Q: The target is a DUF1697 domain-containing protein from Bacteria, and the sequence here may be just one domain of it. Target sequence: MLIFNRKDLLTAIESNPFPKAVSDPKTLHFFFLAEPASDPDMEALDNAKTSTEKYKLTDRVFYLHAPDGIARSKVAANAEKHLGVVTTARNYRTVDKVLSMVAAT
The binder is a nanobody of 115 residues. Starting sequence: QVQLVESGGGLVQAGGSLRLSCAASGFTFRLRPMAWYRQAPGKEREWVAAISGIGDTTKYADSVKGRFTISRDNAKNTVYLQMNSLKPEDTAVYYCYVLGSKDYWGQGTQVTVSA

Structure prediction before any mutation:
């Protein structure tokens, strides 16, 4: 997705709370928020997560580390509902690819 | 802090080959996209090749496609540029670049291709 400016993309990458997960990029997902979540239901997110999943919410990105994959993640499936905002989800492989296109300019 | 050290430059005849290396150091920059740029005397710095942090995506400037190959060894945090079928037009200082909130450049390594 090329809708993010260079500064926002770099800030998202550099604020990633799960740096070790980048080596297994299918387990790391960035949910780019359309706008800051003003009243996120964090209790619902906590109830949805498994013991291996971790997440972090910032003003621009909801980060999800899902070591067992995203296909059956209740956090991932319900992120927009519980955050109350539209998101665009990308695994880290996609984020890395977009970032590499920025490096080519 | 991030440090980038290029090596492998030198003098080579047209048609020859060189392999450039860029060793990156710094605790937070593993698996970052990296690129090679070059600058000939009196010209603007131009992009040559880029590689994703994971290493599965590569891109090349049209002038080097088919002749140059970018690769990386993430265990060593090192990026390589294999340059084959070198031409006098490839003569330049080659710079390693790491994408970040700041631009991180190496010192450069000279490549000179004689006719």
């Amino acid at each position: 997705m090329l809708i993010f400016n260079r500064k926002d993309l770099l800030t998202a990458i550099e604020s990633n709370p799960f740096p070790k997960a980048v080596s297994d990029p299918k387990t790391l997902h960035f949910f780019f928020l359309a706008e800051p979540a003003s009243d996120p239901d964090m209790e619902a997110l906590d109830n949805a997560k498994t013991s291996t999943e971790k997440y972090k919410l910032t003003d621009r990105v909801f980060y999800l580390h899902a070591p067992d994959g995203i296909a059956r993640s209740k956090v991932a499936a319900n992120a927009e509902k519980h955050l109350g905002v539209v998101t665009t989800a990308r695994n880290y492989r996609t984020v890395d690819k977009v970032l590499s296109m920025v490096a080519a300019t | 802090q991030v440090q980038l050290v290029e090596s492998g430059g030198g003098l080579v005849q047209a048609g020859g080959s060189l392999r450039l290396s860029c060793a990156a150091s710094g605790f937070t920059f593993r698996l970052r996209p990296m690129a090679w740029y070059r600058q000939a005397p009196g010209k603007e710095r131009e992009w040559v090749a880029a590689i994703s942090g994971i290493g599965d995506t590569t891109k090349y400037a049209d002038s080097v496609k088919g002749r140059f190959t970018i690769s990386r060894d993430n265990a060593k945090n090192t990026v390589y540029l294999q340059m084959n079928s070198l031409k006098p037009e490839d003569t330049a200082v080659y710079y390693c670049y790491v994408l970040g909130s700041k631009d991180y450049w190496g010192q450069g390594t000279q490549v000179t291709v004689s006719a």
Residues in both chains are numbered straight along the sequence shown, not by an antibody scheme. How does this starting design sit on the target?

A: Everything here, poses and outcomes alike, comes from computational prediction; no assay has measured any of it. In the modelled complex, the nanobody lies against target helices and the loop that follows one of them, V102 to T105. From CDR1, binder L31 packs against target V22, R32 pairs with E14, and P33 rests on L99 and S100. In CDR2, the backbones of G53 and I54 hydrogen-bond to target D96, I54 also packs on P25, R93 and D96, and D56 forms a salt bridge with R93. In CDR3, binder L99 covers target R6, L10, L99, V102 and A103, while D103 forms a salt bridge with R6. Framework residues Y37 and W47 touch the loop.

Q: Start with CDR2. Assess whether the G53D variant is likely to gain or lose affinity for the target.

A: It is likely to lose affinity, and the predicted drop is large. The baseline's G53 gives a backbone hydrogen bond to target D96. With D53, the model no longer places the binder with confidence, so that contact can't be relied on. A likely reason is size: glycine has no side chain, and aspartate adds one right beside the target. The starting design remains the baseline.

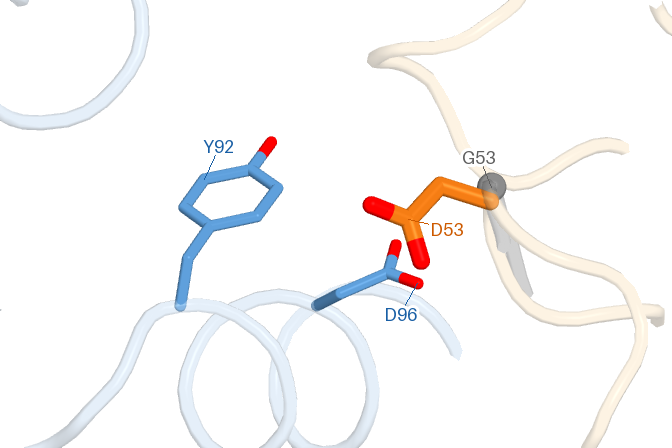
G53D in CDR2, laid onto the earlier design's pose, with the old side chain gray, the new one orange, and target residues Y92 and D96 blue. Here and below, any dashes link polar atoms that lie close in one sampled model; some don't hold up in repeat predictions, and the text doesn't count them.

Q: Now CDR3. Is this binder a worse binder after L99N than the baseline is?

A: Yes, it is predicted to bind far worse. The binder's L99 packs on target R6, L10, L99, V102 and A103, a largely greasy patch. The N99 variant yields no dependable pose. Asparagine puts a polar amide where leucine had hydrocarbon, which probably suits that patch poorly. The baseline is unchanged.

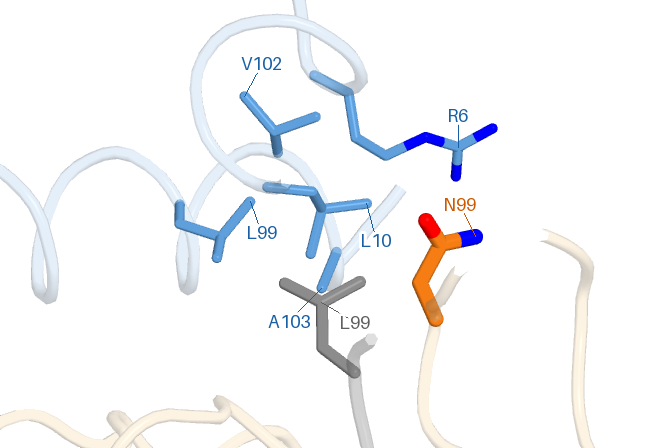
L99N in CDR3, with target residues R6, L10, L99, V102 and A103.

Q: Glutamine is longer than asparagine. Does L99Q leave binding intact?

A: No, it is predicted to impair binding, by a plain margin. Here the pose survives, but Q99 only grazes target R6 and L10, where L99 had packed on five residues. Binder A50, in CDR2, also loses its packing on target A104. The extra length doesn't make up for the amide's polarity, it seems. The starting design stays the baseline.

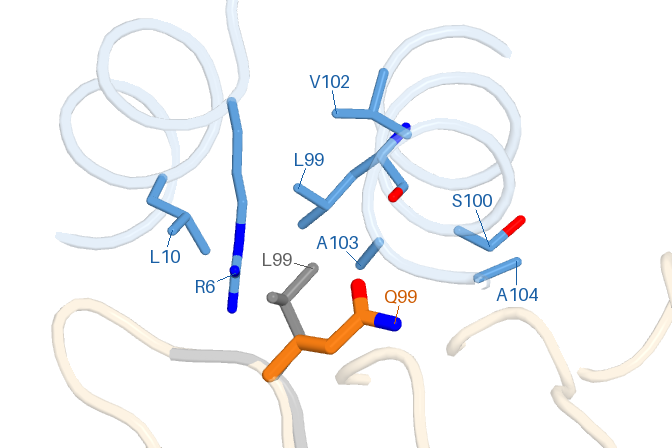
L99Q in CDR3, with target residues R6, L10, L99, S100, V102, A103 and A104.

Q: Take three substitutions together: S52T and T57S in CDR2, with L99T in CDR3. Would this variant hurt the binder's grip on the target?

A: No, the prediction is that it would improve it, plainly. T52 now packs on target D96 and K97, which S52 only brushed. S57 does less than T57 did, making slight contact with K97. T99 gives up most of leucine's packing but keeps target L99 and gains a hydrogen bond to R6. Threonine is small and has both a methyl and a hydroxyl, which may let it serve both neighbors. A50's packing on A104 is lost here too, so that loss alone doesn't decide the outcome. The three substitutions are untested separately, so none can claim the gain. This variant becomes the baseline.

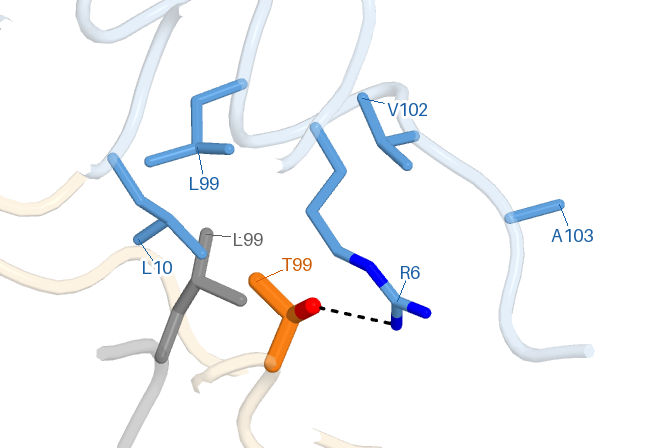
L99T in CDR3, with target residues R6, L10, L99, V102 and A103.

Q: On that new baseline, which direction does binding move with P33I in CDR1 plus G100W in CDR3?

A: Downward, and by a large predicted margin. P33 packs on target L99 and S100, and G100 lies lightly against R6 and L10. With I33 and W100 in place, neither residue has a position the model trusts. Tryptophan is far bulkier than glycine, so crowding is a reasonable suspicion, but the pair can't be separated. The baseline stays as it was.

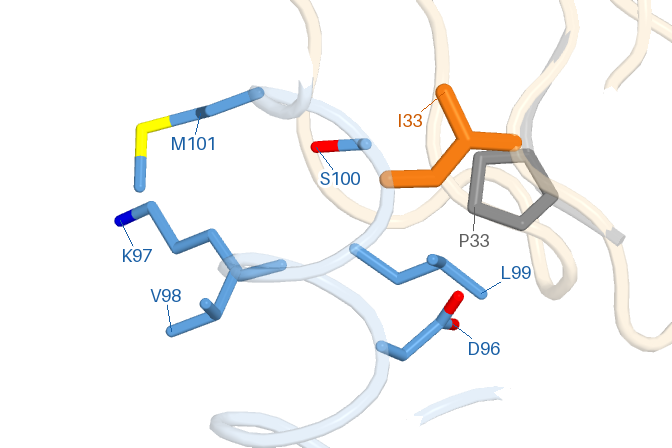
P33I in CDR1, laid onto the earlier design's pose, with target residues D96, K97, V98, L99, S100 and M101.

Q: Suppose D103E, in CDR3, were present. Would this binder become a poorer binder of the target?

A: Yes, a poorer one, according to the prediction. In the baseline, D103 does several jobs: a salt bridge with target R6, packing on A104, and hydrogen bonds to T105 and to that residue's backbone. E103 keeps the negative charge and the salt bridge but loses everything else. The longer side chain probably fits these neighbors less well. D103 is retained.

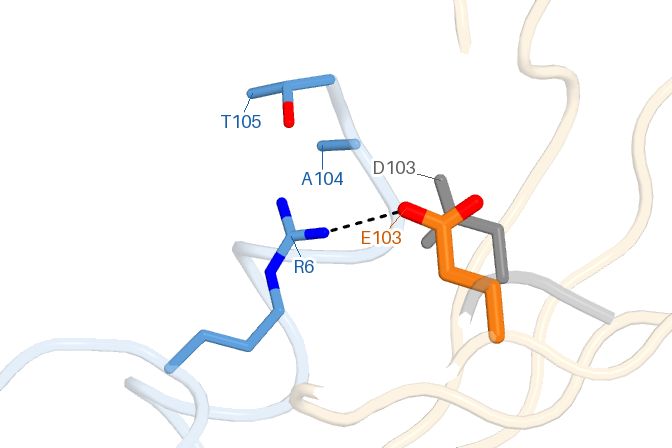
D103E in CDR3, with target residues R6, A104 and T105.

Q: Another triple: R30T in CDR1, I54N in CDR2 and Y97L in CDR3. Assess whether the variant is likely to gain or lose affinity for the target.

A: It is likely to lose affinity, with a large predicted drop. Before the change, R30 makes slight contact with target P19 and V22, I54 packs on P25, Y92 and D96, and Y97 packs on A104. Afterwards, the model can't position any of the three replacements reliably. Swapping greasy I54 for polar asparagine is a plausible contributor, but nothing here isolates it from the other two. The baseline holds.

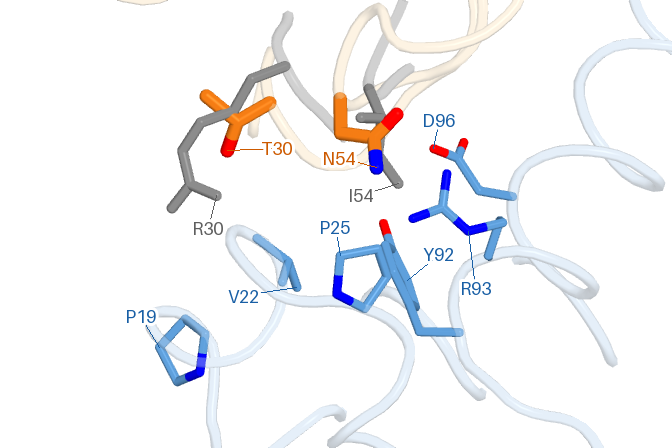
I54N in CDR2 and R30T in CDR1, with target residues P19, V22, P25, Y92, R93 and D96.

Q: Is this binder a worse binder after I54M and D103E together than the baseline is?

A: Yes, it is predicted to bind worse. M54 keeps the backbone hydrogen bond to target D96 and still packs on P25 and Y92, but trades packing on D96 for packing on R93. E103 again keeps only the salt bridge with R6. Since D103E is also unfavorable alone, it may account for much of the loss; what M54 does by itself stays open. Neither substitution is carried forward.

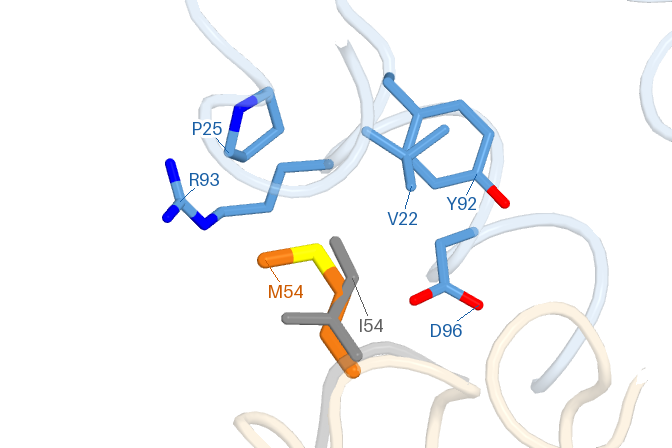
I54M in CDR2, with target residues V22, P25, Y92, R93 and D96.

Q: Does D56P, in CDR2, leave binding intact?

A: No, it is predicted to impair binding severely. D56 packs on target R93 and forms a salt bridge with it. Proline has no charge to offer that arginine, which probably matters, and the P56 variant has no pose worth trusting. D56 stays in the baseline.

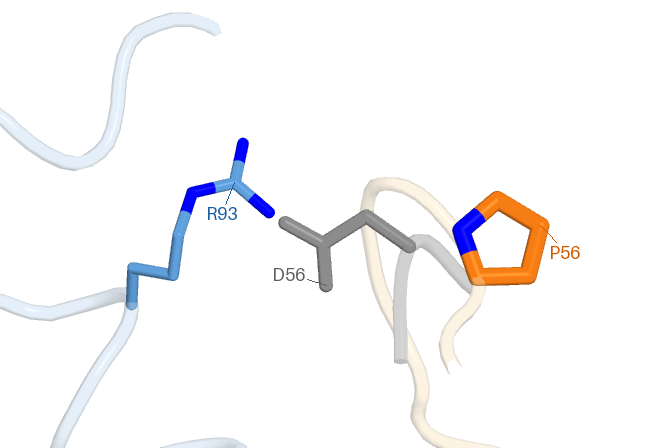
D56P in CDR2, with target residue R93.

Q: Would the variant with P33T in CDR1, G53A in CDR2 and Y97R in CDR3 hurt the binder's grip on the target?

A: Yes, the prediction is a much weaker grip. The baseline has P33 packed on target L99 and S100, G53's backbone hydrogen-bonded to D96, and Y97 packed on A104. With all three changed, the interface is no longer modelled confidently. Even alanine adds a side chain at position 53, which may contribute, but the trial can't assign blame. All three original residues are kept.

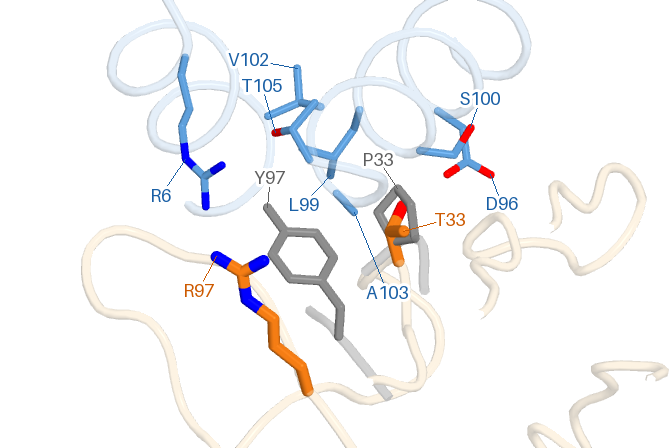
P33T in CDR1 and Y97R in CDR3, with target residues R6, D96, L99, S100, V102, A103 and T105.

Q: Which direction does binding move with I54L in CDR2?

A: Upward, by a plain predicted margin. L54 keeps what I54 had, namely packing on target P25, Y92 and D96 and the backbone hydrogen bond to D96, and adds packing on R93. The two side chains are equally greasy and equal in size but differently branched, so the shape of leucine may simply suit this surface better. I54L joins the baseline.

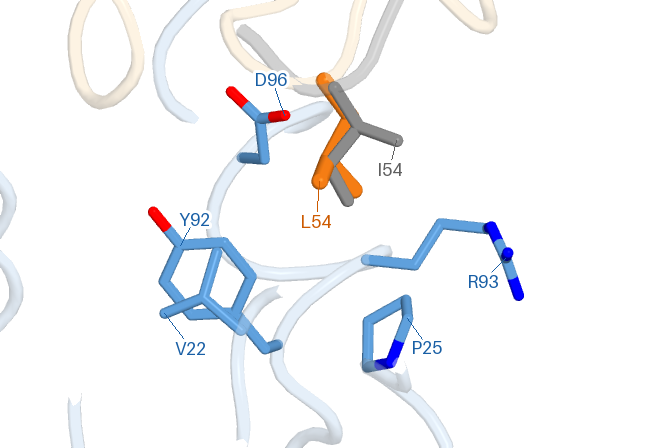
I54L in CDR2, with target residues V22, P25, Y92, R93 and D96.

Q: Stay at that position. Suppose L54V were present. Would this binder become a poorer binder of the target?

A: Yes, a poorer one, by prediction. V54 still packs on target P25 and Y92 and keeps the backbone hydrogen bond to D96, but its packing on R93 and D96 is gone. Binder D56 picks up some packing on R93, which evidently isn't enough. Valine is smaller than leucine and probably covers too little. L54 stays.

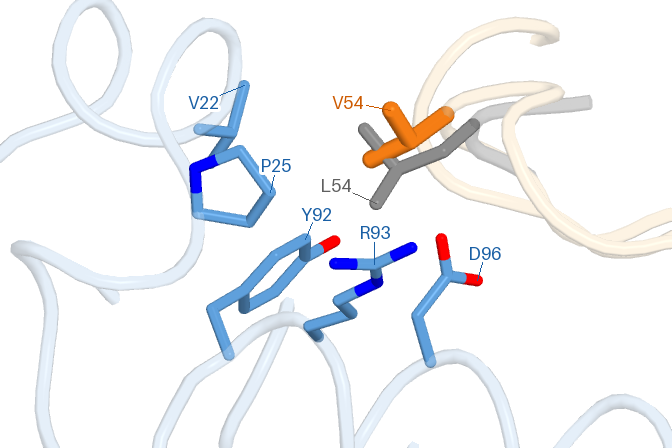
L54V in CDR2, with target residues V22, P25, Y92, R93 and D96.

Q: Target D96 is negative, so consider a positive neighbor. Assess whether the G53R variant is likely to gain or lose affinity for the target.

A: It is likely to lose affinity, with a large predicted drop. G53's backbone hydrogen bond to D96 is again the contact at stake, and R53 leaves the model without a firm pose. Opposite charge doesn't rescue the position, so the added bulk looks like the more probable problem. Glycine remains in the baseline.

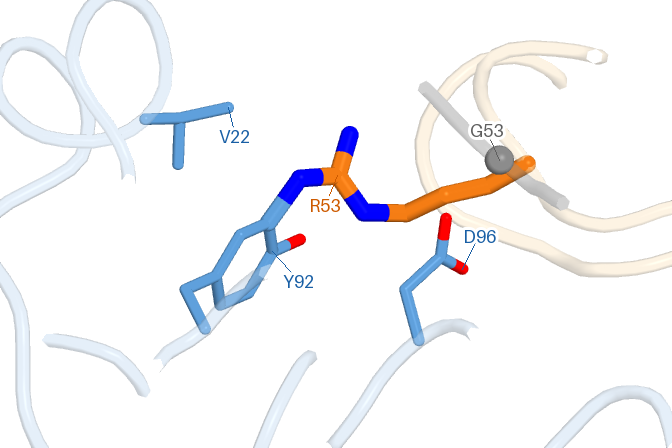
G53R in CDR2, with target residues V22, Y92 and D96.

Q: Is this binder a worse binder after S57L, in CDR2, than the baseline is?

A: Yes, it is predicted to bind worse, even though L57 packs on target K97, which S57 only skims. The contacts don't explain that result. One possibility is that a greasy side chain is a poor partner for a charged lysine. S57 is kept.

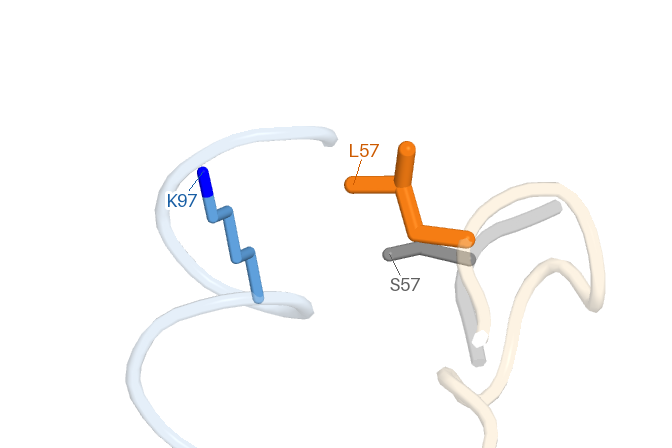
S57L in CDR2, with target residue K97.

Q: Does the pair I51V, in CDR2, and S101P, in CDR3, leave binding intact?

A: Yes, and it is predicted to improve it plainly. The edited residues themselves change little: V51 touches target S100 as lightly as I51 did, and P101 just reaches L10, where S101 had no steady contact. The clearer difference is next door, where binder G100 gains a backbone hydrogen bond to target R6. That may help, but the contacts don't show which substitution matters. Both enter the baseline.

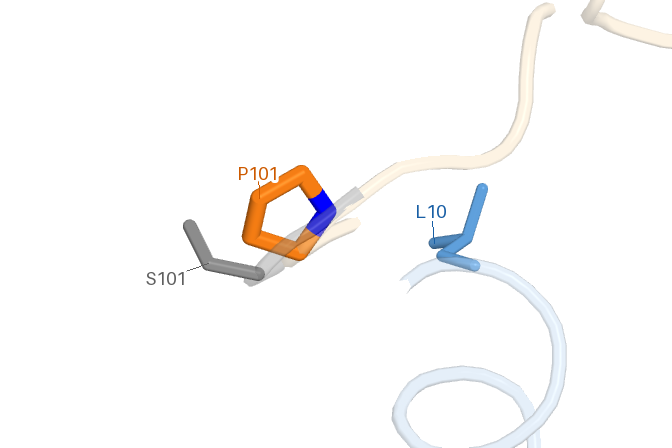
S101P in CDR3, with target residue L10.

Q: Would the variant with L31Y in CDR1 and G53V in CDR2 hurt the binder's grip on the target?

A: Yes, it is predicted to weaken binding greatly. In the baseline, L31 packs on target I13 and V22, and G53 makes its backbone hydrogen bond to D96. The double variant has no credible placement for either new residue. Valine adds bulk where glycine had none, a likely factor, though the effect of Y31 can't be separated out. The baseline stands.

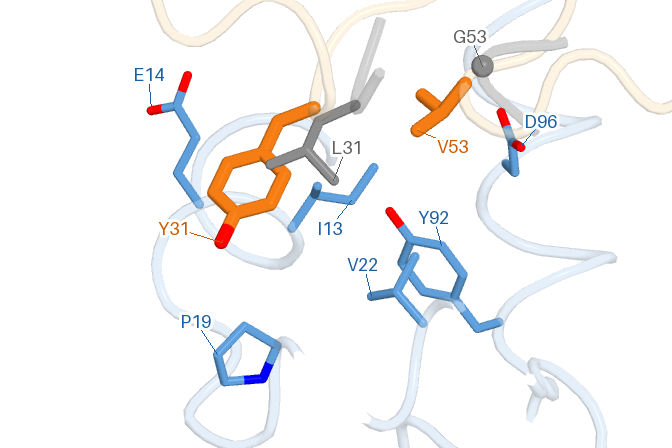
L31Y in CDR1 and G53V in CDR2, with target residues I13, E14, P19, V22, Y92 and D96.

Q: Which design is the best overall, and how does it differ from the start?

A: It is the baseline carrying I51V, S52T, I54L, T57S, L99T and S101P, and it is predicted to bind far better than the starting design, with a confidently modelled interface. Final sequence: QVQLVESGGGLVQAGGSLRLSCAASGFTFRLRPMAWYRQAPGKEREWVAAVTGLGDSTKYADSVKGRFTISRDNAKNTVYLQMNSLKPEDTAVYYCYVTGPKDYWGQGTQVTVSA

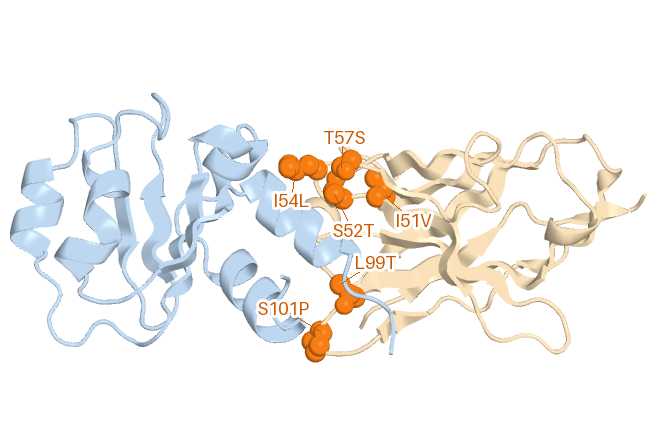
The whole final complex, with the target pale blue, the binder pale orange, and the side chains that differ from the start shown as orange spheres.

Q: So what does this target want from a binder?

A: The predictions favor a close fit in CDR2, with acids placed to meet the target's arginines. Position 53 should stay glycine: D53 and R53 each fail badly alone, and the variants containing A53 or V53 fail too, though in company. Position 54 wants a greasy side chain of the right shape. Leucine is favored over isoleucine and valine, while methionine and asparagine appear only in losing combinations.

Position 56 calls for an acid facing target R93, and proline should be avoided there. Position 103 calls for aspartate specifically, because glutamate keeps the salt bridge with R6 but is still predicted to be worse. At position 99, small, partly polar threonine is favored near R6 and the target's L99, though it arrived with S52T and T57S; the amides N99 and Q99 are best avoided. At position 57, serine is preferred to leucine.

P33, L31 and Y97 all make contacts in the final model, and every variant that replaces one of them does badly. Each of those variants carries other substitutions as well, so keeping these three is the cautious choice, not a proven need.